Student: The target is AraG, a bacterial ATP-binding protein for arabinose import: MNNSQFNTRRSILYVDGVTVDFDGFKALNGLSFIAVPNTIQAIVGPNGAGKTTFMDVVTGRTRPTQGRVIFKESIDLSRYDETAIVGLGIARKFQRPSIFPEHDVLKNLELAVFKRKDILNSFFFRKKNLNNKLLGDVANKIGLGSVINEKAGSLSHGQKQWLEIGMLLAQECEVLMLDEPVAGMTDEETKKTSSLLRDISKERTLIVIEHDIDFVDSLKCPVTVLNEGSVLAVGSMKELKKNKSVIDVYLGR

The starting nanobody is: EVQLVESGGGLVQTGGSLRLSCTASGSILDFFAMGWYRQVPGTQYELVAGITAVGETKYEDSVKGRFTISRDNAKNTLYLQMNSLKPEDTGMYYCAGKNGRTHAESWGQGTQVTVSS

In silico complex, binder last:
């Protein structure tokens, strides 16, 4: 490992000792997490481990009781609401569908652009600009270029998931928070999604919440295991499959 | 509640340069976006340049390549470097910020920039 490489790297997201207390229940309990720019970071763990609360804290949906979340080395996200955080460049794919099924693929991508642009434009007050080349490039990247004019409602489940990812790409956010991006996919679709996410990570930072261990392993990325609101272990999925604490709590025997 | 105070305006010849400063009474990190606006006589305010808390910038087309917006968080100051000034750049220049929690707007009192032929 080269010391000069470590000296030039910096975190894009730093979660520092975050606690979230819901009326005596600590959904997160002193959680720390670091994401490096233009990488994939995966978060796994059993149900109730705090995965959703972690995403809620980063995106400003829930405020930490203690601790802080620092974006781009100096920006304390507690200064901003959920809307402002999207404006600053952190986008999230939720588990529930957020596509507009009566509109075609292209219109869904346009609406995603306008969502973030409208946040910024509420202050910057300027003419709308659509980058049709950007939208076409996004559609092709997510494998929907040939169906760009089809109604989103006619897409397969896997294609709808890729459209949601494309909608995040179209917003041009630097950090993408992906909640179970392969839920309900076939094995072929899962492999394609792994390839897509690795390609996206060359230019964006991805934080992926998943329970599909083979998919997470295919991402070839650092993995954080949560349990009861805290970090249990960090490592490659290959290493974590052999970790006794992780096996006992999460993976089973 | 954060007050913004502009300075650095004045009279300059065509082709000249000016640097506007906007000093905040509190942390400029409270704003998720800040900008410089100008009022051309008889018109509404127009954005000249904007910058987010993370450094993402936007410029009005007529000033691209000539003006540079920047911020110094430690000094709680927003800057506008204006080069290659033209008579049409004449106007009152205002610093403004949008609070990241309340979305309330704060505006300075303005500083006059006059570019002579």
């Amino acid at each position: 490992m080269n010391n000069s490489q470590f000296n030039t790297r910096r975190s894009i997201l730093y979660v520092d000792g975050v606690t979230v207390d819901f009326d005596g229940f600590k959904a997160l309990n002193g959680l720390s997490f670091i994401a490096v720019p233009n990488t994939i970071q995966a978060i796994v763990g059993p149900n109730g481990a705090g995965k959703t609360t972690f995403m809620d804290v980063v995106t400003g949906r829930t405020r930490p009781t203690q601790g802080r979340v620092i974006f781009k080395e100096s920006i304390d996200l507690s200064r901003y609401d959920e809307t402002a955080i999207v404006g600053l460049g952190i986008a999230r794919k939720f588990q529930r569908p957020s596509i507009f099924p009566e509109h075609d693929v292209l219109k869904n991508l346009e609406l995603a652009v306008f969502k973030r642009k409208d946040i910024l434009n509420s202050f910057f007050f300027r003419k709308k600009n659509l980058n049709n080349k950007l939208l076409g490039d996004v559609a092709n990247k997510i494998g929907l270029g040939s169906v760009i004019n089809e109604k989103a409602g006619s897409l397969s489940h896997g294609q709808k998931q890729w459209l949601e990812i494309g909608m995040l790409l179209a917003q041009e956010c630097e950090v993408l928070m992906l909640d179970e991006p392969v839920a309900g996919m076939t094995d072929e679709e899962t492999k394609k999604t792994s390839s897509l996410l690795r390609d996206i990570s060359k230019e964006r930072t991805l934080i992926v919440i998943e329970h599909d261990i083979d998919f997470v392993d295919s991402l070839k990325c650092p993995v954080t295991v949560l349990n009861e609101g805290s970090v249990l272990a960090v490592g490659s999925m290959k290493e974590l499959k052999k970790n006794k604490s992780v096996i006992d709590v999460y993976l089973g025997r | 509640e954060v007050q913004l105070v502009e300075s650095g305006g004045g009279l300059v010849q065509t082709g000249g340069s000016l640097r506007l400063s906007c000093t905040a009474s509190g942390s400029i990190l409270d704003f998720f976006a800040m900008g410089w606006y100008r009022q051309v006589p008889g018109t509404q305010y127009e954005l000249v340049a904007g910058i987010t808390a993370v450094g993402e910038t936007k410029y009005e087309d007529s000033v691209k390549g000539r003006f540079t917006i920047s911020r110094d968080n430690a000094k709680n100051t927003l800057y506008l470097q204006m080069n290659s000034l033209k008579p049409e750049d004449t106007g009152m220049y205002y610093c403004a910020g949008k609070n990241g929690r309340t979305h309330a707007e704060s505006w300075g009192q303005g500083t006059q920039v006059t570019v002579s032929s």

How does it sit?

Tutor: All structures and outcomes here come from computation, not experiment. Numbering runs sequentially along each chain, without an antibody scheme.

In the binder's CDR1, Phe32 lies against target Tyr80, Ala84, Leu88 and Ile119, while Asp30 forms a salt bridge with target Arg79. CDR2 reaches target Phe71, Lys72 and Arg116, and CDR3 hydrogen-bonds to target Asp81. Both loop and framework residues gather around target Phe123 and Phe124. This is our first template, meaning the best design so far, on which each variant is built.

Student: What happens with binder Glu56 to Gln?

Tutor: Glu56, in CDR2, forms a salt bridge with target Arg116. Predicted affinity is about unchanged, so the template stays. Gln only grazes target Gly87, Arg116 and Leu120, and binder Phe32 loses some packing. The salt bridge apparently adds little net benefit.

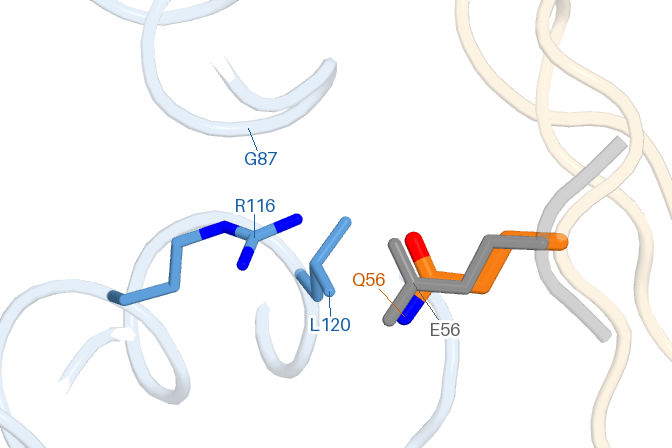
Binder Glu56 to Gln, with the old side chain gray, the new one orange, and target Gly87, Arg116 and Leu120 blue. Only one of the repeated predictions is pictured each time, with dashes for its possible hydrogen bonds; the description keeps to bonds found in a majority of the models.

Student: And Ala33 to Val, in CDR1?

Tutor: Ala33 rests against target Phe123 and Phe124. The variant ranks about level and is not kept. Val touches the same rings, while binder Leu47 gains target Phe125 and binder Thr52 loses target Phe124, perhaps an even trade.

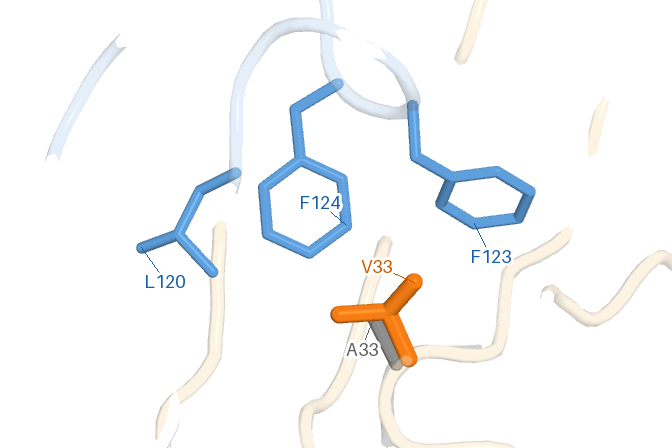
Binder Ala33 to Val, with target Leu120, Phe123 and Phe124.

Student: What about Phe31 to Tyr in the same loop?

Tutor: Phe31 only brushes target Tyr80. The predicted effect is neutral, leaving the template as it is. Tyr is just as peripheral, so its added hydroxyl seems to find no partner.

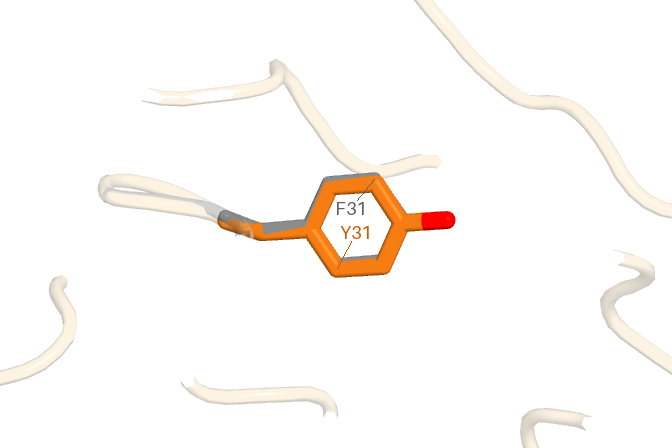
Binder Phe31 to Tyr, with no target residue near enough to draw.

Student: How does Gly97 to Val fare?

Tutor: This CDR3 glycine has only glancing contact with target Phe123. Predicted affinity falls sharply, and the variant cannot be placed reliably on the target. Possibly a branched side chain crowds the base of the loop, but there are no contacts to confirm that.

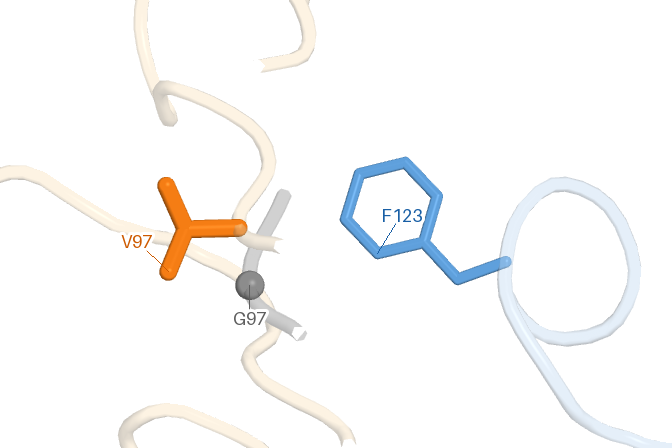
Binder Gly97 to Val, with target Phe123.

Student: And Glu105 to Met, further along CDR3?

Tutor: Glu105 leans on target Phe123. The swap is computed to be strongly unfavorable, and no dependable binding arrangement emerges. Although Met often suits aromatic neighbors, the carboxylate may matter here for the loop's shape or polar surroundings. Glu stays.

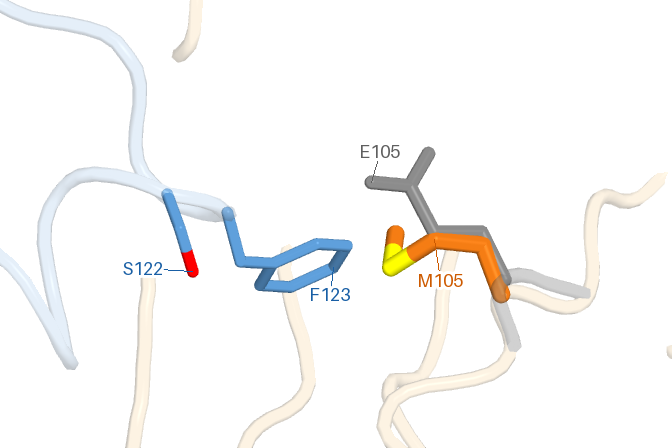
Binder Glu105 to Met, laid onto the template's pose, with target Ser122 and Phe123.

Student: Suppose Leu29 to Met, Ala33 to Arg and Arg101 to Lys come together.

Tutor: In CDR1, Leu29 touches target Arg79 and hydrogen-bonds through its backbone to target Tyr80, while Ala33 meets target Phe123 and Phe124. CDR3's Arg101 lies along target Arg79 and Tyr80, near the similarly charged target Arg63. Predicted affinity hardly moves, and none is carried forward.

Met adds target Ile75. Arg33 hydrogen-bonds to target Ser122 and the backbone of Ile119 and Leu120. Lys bonds to the backbone of target Ser78 but remains near Arg63. Losses elsewhere, including binder Tyr37's hydrogen bond, may cancel these gains.

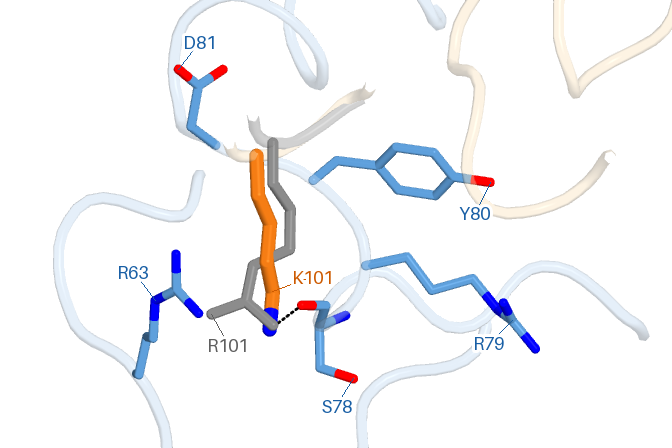
Binder Arg101 to Lys, with target Arg63, Ser78, Arg79, Tyr80 and Asp81.

Student: What does Val54 to Leu do?

Tutor: Val54, in CDR2, nestles against target Phe71, Lys72 and Leu88. The variant ranks worse. Leu keeps those neighbors and adds target Ile75, but binder Thr52 and Ala96 lose target Phe124 and Phe123, respectively. The longer side chain may nudge the rest of the interface out of place.

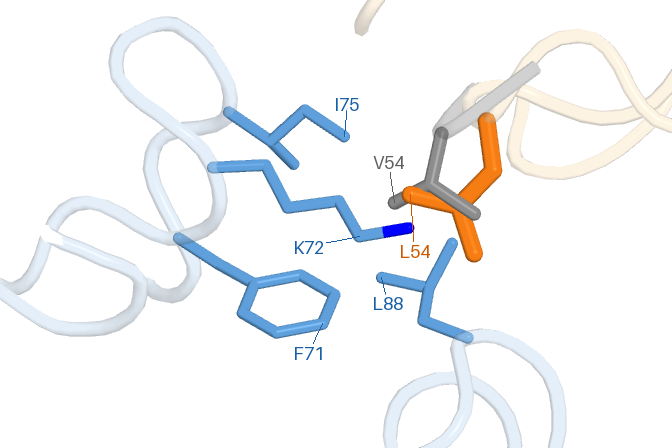
Binder Val54 to Leu, with target Phe71, Lys72, Ile75 and Leu88.

Student: What about Gly50 to Arg, Ala53 to Val and Ala104 to Glu together?

Tutor: In CDR2, Gly50 skims target Phe124, and Ala53 scarcely reaches target Ile75, Tyr80 and Leu88. CDR3's Ala104 has no lasting target contact. Predicted affinity rises, and this becomes the template.

Val53 now sits snugly against that hydrophobic patch, Arg50 lies against target Leu120, and Glu104 remains unengaged. Binder Trp107 picks up target Phe123, while binder Ala33 and Thr52 leave the target's phenylalanines. Filling the patch plausibly helps, but no single swap can be credited.

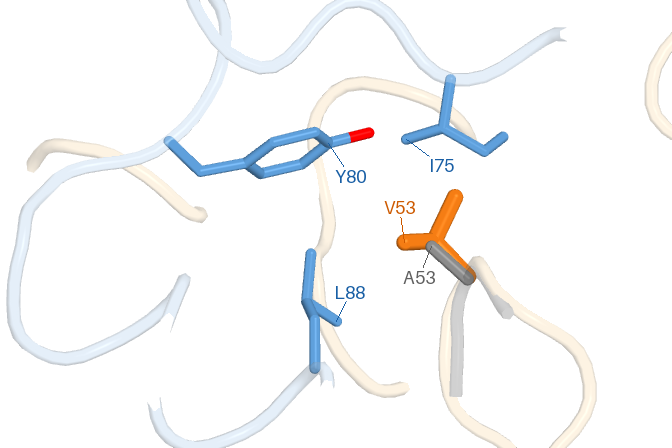
Binder Ala53 to Val, with target Ile75, Tyr80 and Leu88.

Student: And taking that Val53 to Ile?

Tutor: Val53 contacts target Ile75, Tyr80 and Leu88. The predicted effect is negative, so Val stays. Ile has the same partners, but binder Arg50 trades its packing against target Leu120 for a hydrogen bond to Asn121. Perhaps the extra carbon fits only if its surroundings adjust.

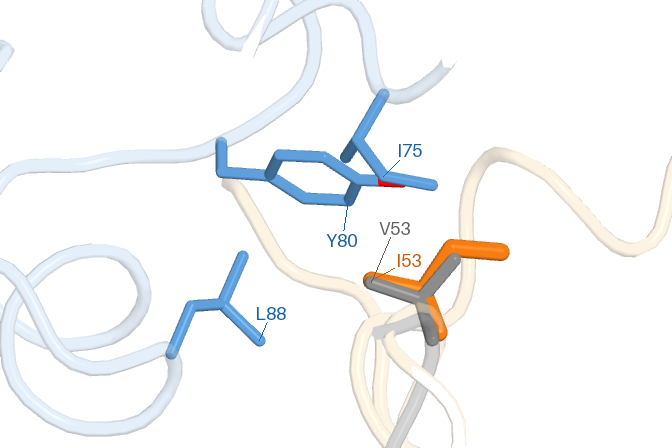
Binder Val53 to Ile, with target Ile75, Tyr80 and Leu88.

Student: How about Lys58 to Asn?

Tutor: Lys58, in CDR2, makes faint contact with target Asn121. Predicted affinity is higher, giving a new template. Asn has no persistent target partner, so local contacts don't explain the result. Elsewhere, binder Phe32 gains target Leu120, binder Val54 gains target Ile75, and binder Lys98 bonds to the backbone of target Ile119, though some packing around target Phe123 goes. Removing a positive charge near target Lys127 might help.

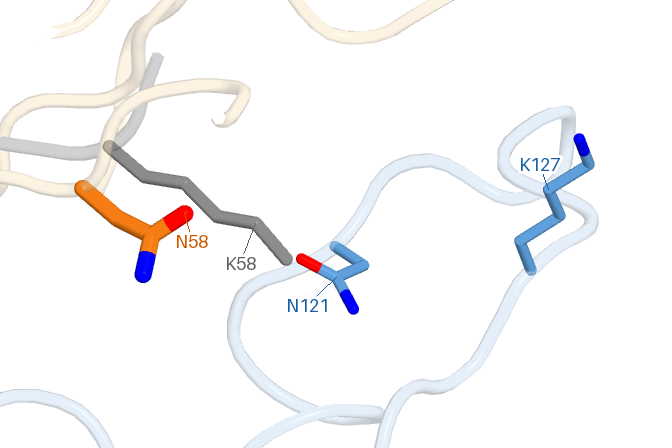
Binder Lys58 to Asn, with target Asn121 and Lys127.

Student: What follows from Gly100 to Ala?

Tutor: This CDR3 glycine shares a backbone-to-backbone hydrogen bond with target Asp81. The variant ranks far worse, with no trustworthy placement on the target. Glycine allows backbone angles and close approaches that other residues resist, and this bond may depend on either.

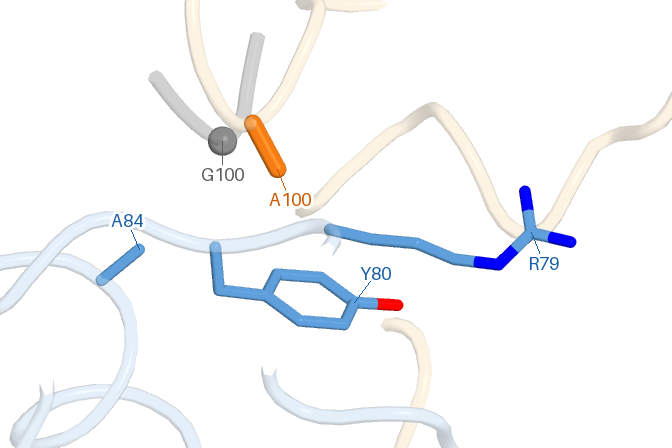
Binder Gly100 to Ala, with target Arg79, Tyr80 and Ala84.

Student: And combining Ala33 to Val, Arg50 to Gly and Asn99 to Asp?

Tutor: Binder Ala33 now just grazes target Leu120, binder Arg50 rests against that leucine, and CDR3's Asn99 has no regular target partner. Predicted affinity is much the same, so the template holds.

The binder shifts, with Val33 meeting target Phe124 and neither Gly50 nor Asp99 engaging. Packing around target Phe123 returns, while binder Lys98 loses its bonds to the target backbone. These arrangements seem to offer comparable benefits.

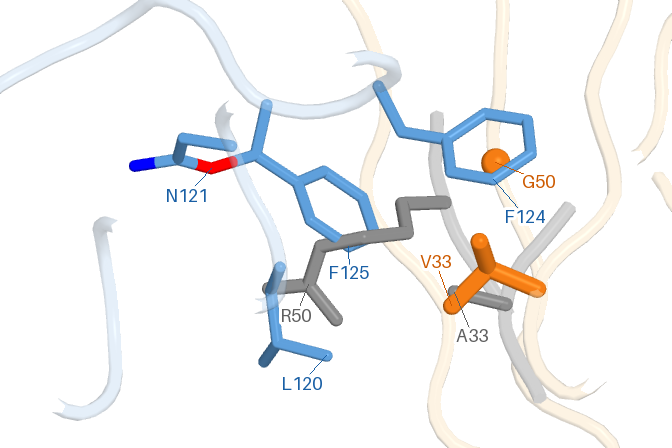
Binder Ala33 to Val and Arg50 to Gly, with target Leu120, Asn121, Phe124 and Phe125.

Student: What does Ala33 to Val do alone on this template?

Tutor: Ala33 again starts at the edge of target Leu120. The swap is computed to be favorable and joins the template. Val makes fuller contact with that leucine as binder Phe32 releases it, and binder Arg101 gains a bond to the backbone of target Arg79. In both neutral variants with Val33, binder position 50 is Gly and Val faces target Phe124, so its value probably depends on its neighbors and the pose.

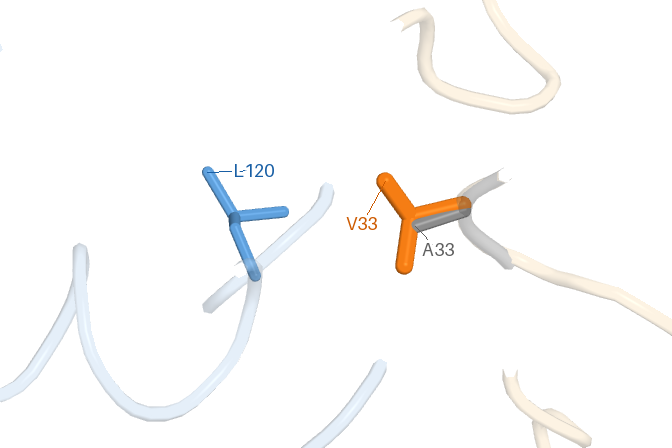
Binder Ala33 to Val, with target Leu120.

Student: What about Leu29 to Asp, Phe32 to Ala and Arg101 to Glu?

Tutor: Binder Leu29 meets target Arg79 and Tyr80, and binder Phe32 spans target Tyr80, Ala84, Leu88 and Ile119. Binder Arg101 bonds to the backbone of target Ser78 and Arg79, near Arg63. Predicted affinity is much lower.

Asp29 preserves the old contacts, and Glu101 exchanges its backbone bonds for a salt bridge with target Arg63. Ala32 retains only target Tyr80. Losing the ring may outweigh the charge pairing, although this variant cannot separate the swaps.

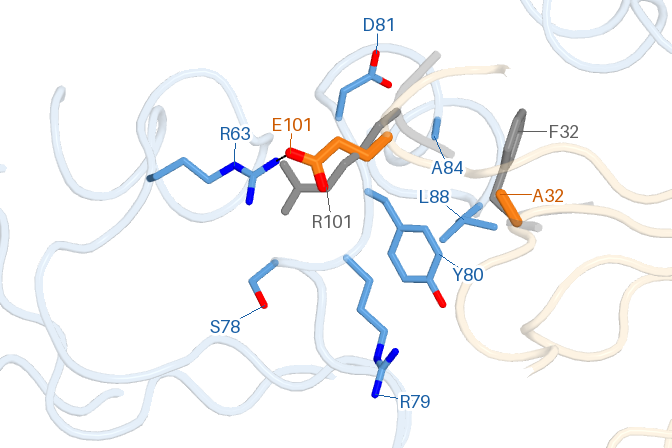
Binder Arg101 to Glu and Phe32 to Ala, with target residues including Arg63, Arg79, Tyr80, Ala84 and Leu88.

Student: And Gly55 to Asp?

Tutor: Gly55, in CDR2, has no stable contact with the target. The predicted effect is negligible, and the swap is not adopted. Asp finds no partner either, presumably facing solvent.

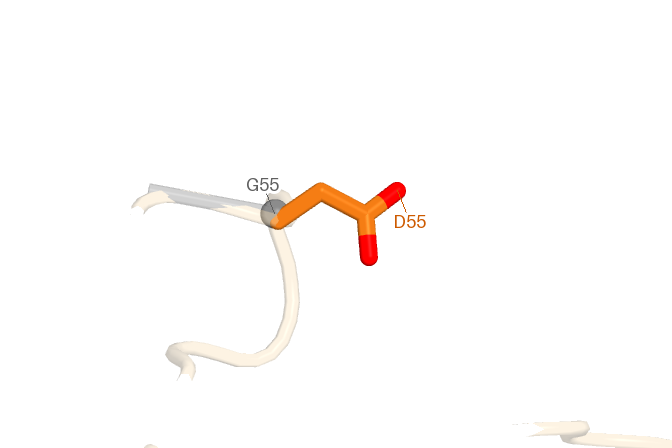
Binder Gly55 to Asp, with no target residue near enough to draw.

Student: How does Phe32 to Ile fare?

Tutor: The CDR1 ring lies among target Tyr80, Ala84, Leu88 and Ile119. Predicted affinity falls. Ile touches target Ala84, Gly87 and Leu88 but misses Tyr80 and Ile119, and binder Arg101 loses its hold on target Arg79. Hydrophobicity alone seems insufficient without the ring's reach.

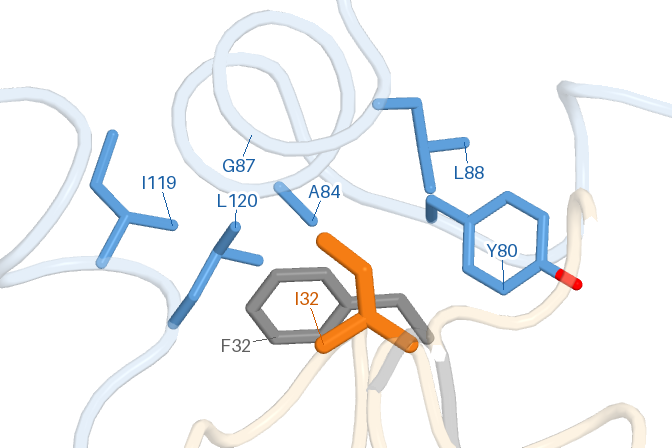
Binder Phe32 to Ile, with target Tyr80, Ala84, Gly87, Leu88, Ile119 and Leu120.

Student: Which design ranks best overall?

Tutor: The one carrying Ala33 to Val, Gly50 to Arg, Ala53 to Val, Lys58 to Asn and Ala104 to Glu. It ranks far better than the start, and its interface is predicted with confidence.

Its sequence is: EVQLVESGGGLVQTGGSLRLSCTASGSILDFFVMGWYRQVPGTQYELVARITVVGETNYEDSVKGRFTISRDNAKNTLYLQMNSLKPEDTGMYYCAGKNGRTHEESWGQGTQVTVSS

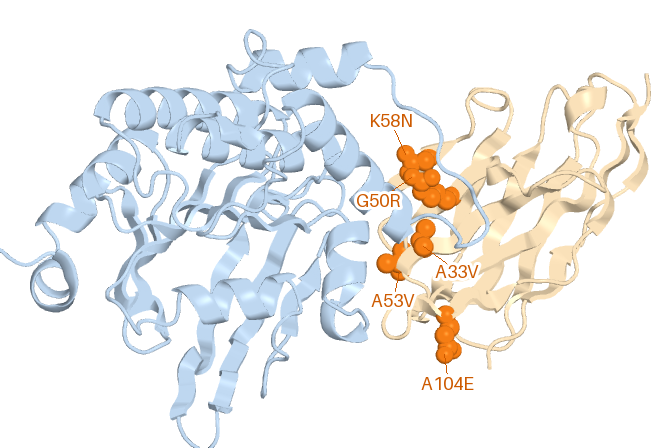
The final complex, with the target pale blue, the binder pale orange, and side chains that differ from the start as orange spheres.

Student: So what does this target want from a binder?

Tutor: The predictions favor closely sized hydrophobic side chains. Binder Phe32 spans target Tyr80, Ala84, Leu88 and Ile119, and valines at binder 53 and 54 cover the patch around target Ile75. Binder Val33, alongside Arg50, meets target Leu120. Asn is preferred over Lys at binder 58.

The favored design also keeps its polar contacts: binder Gly100 and His103 with target Asp81, binder Glu105 with target Ser122 and Phe123, binder Lys98 with the target backbone, and binder Asp30 with target Arg79. Of these, only Gly100 and Glu105 are probed by swaps.

The predictions argue against adding side chains at binder Gly97 or Gly100, putting Met at 105, enlarging the valines at 53 and 54, or giving up the ring at 32. They reward fit across the whole interface, which an extra contact or salt bridge does not guarantee.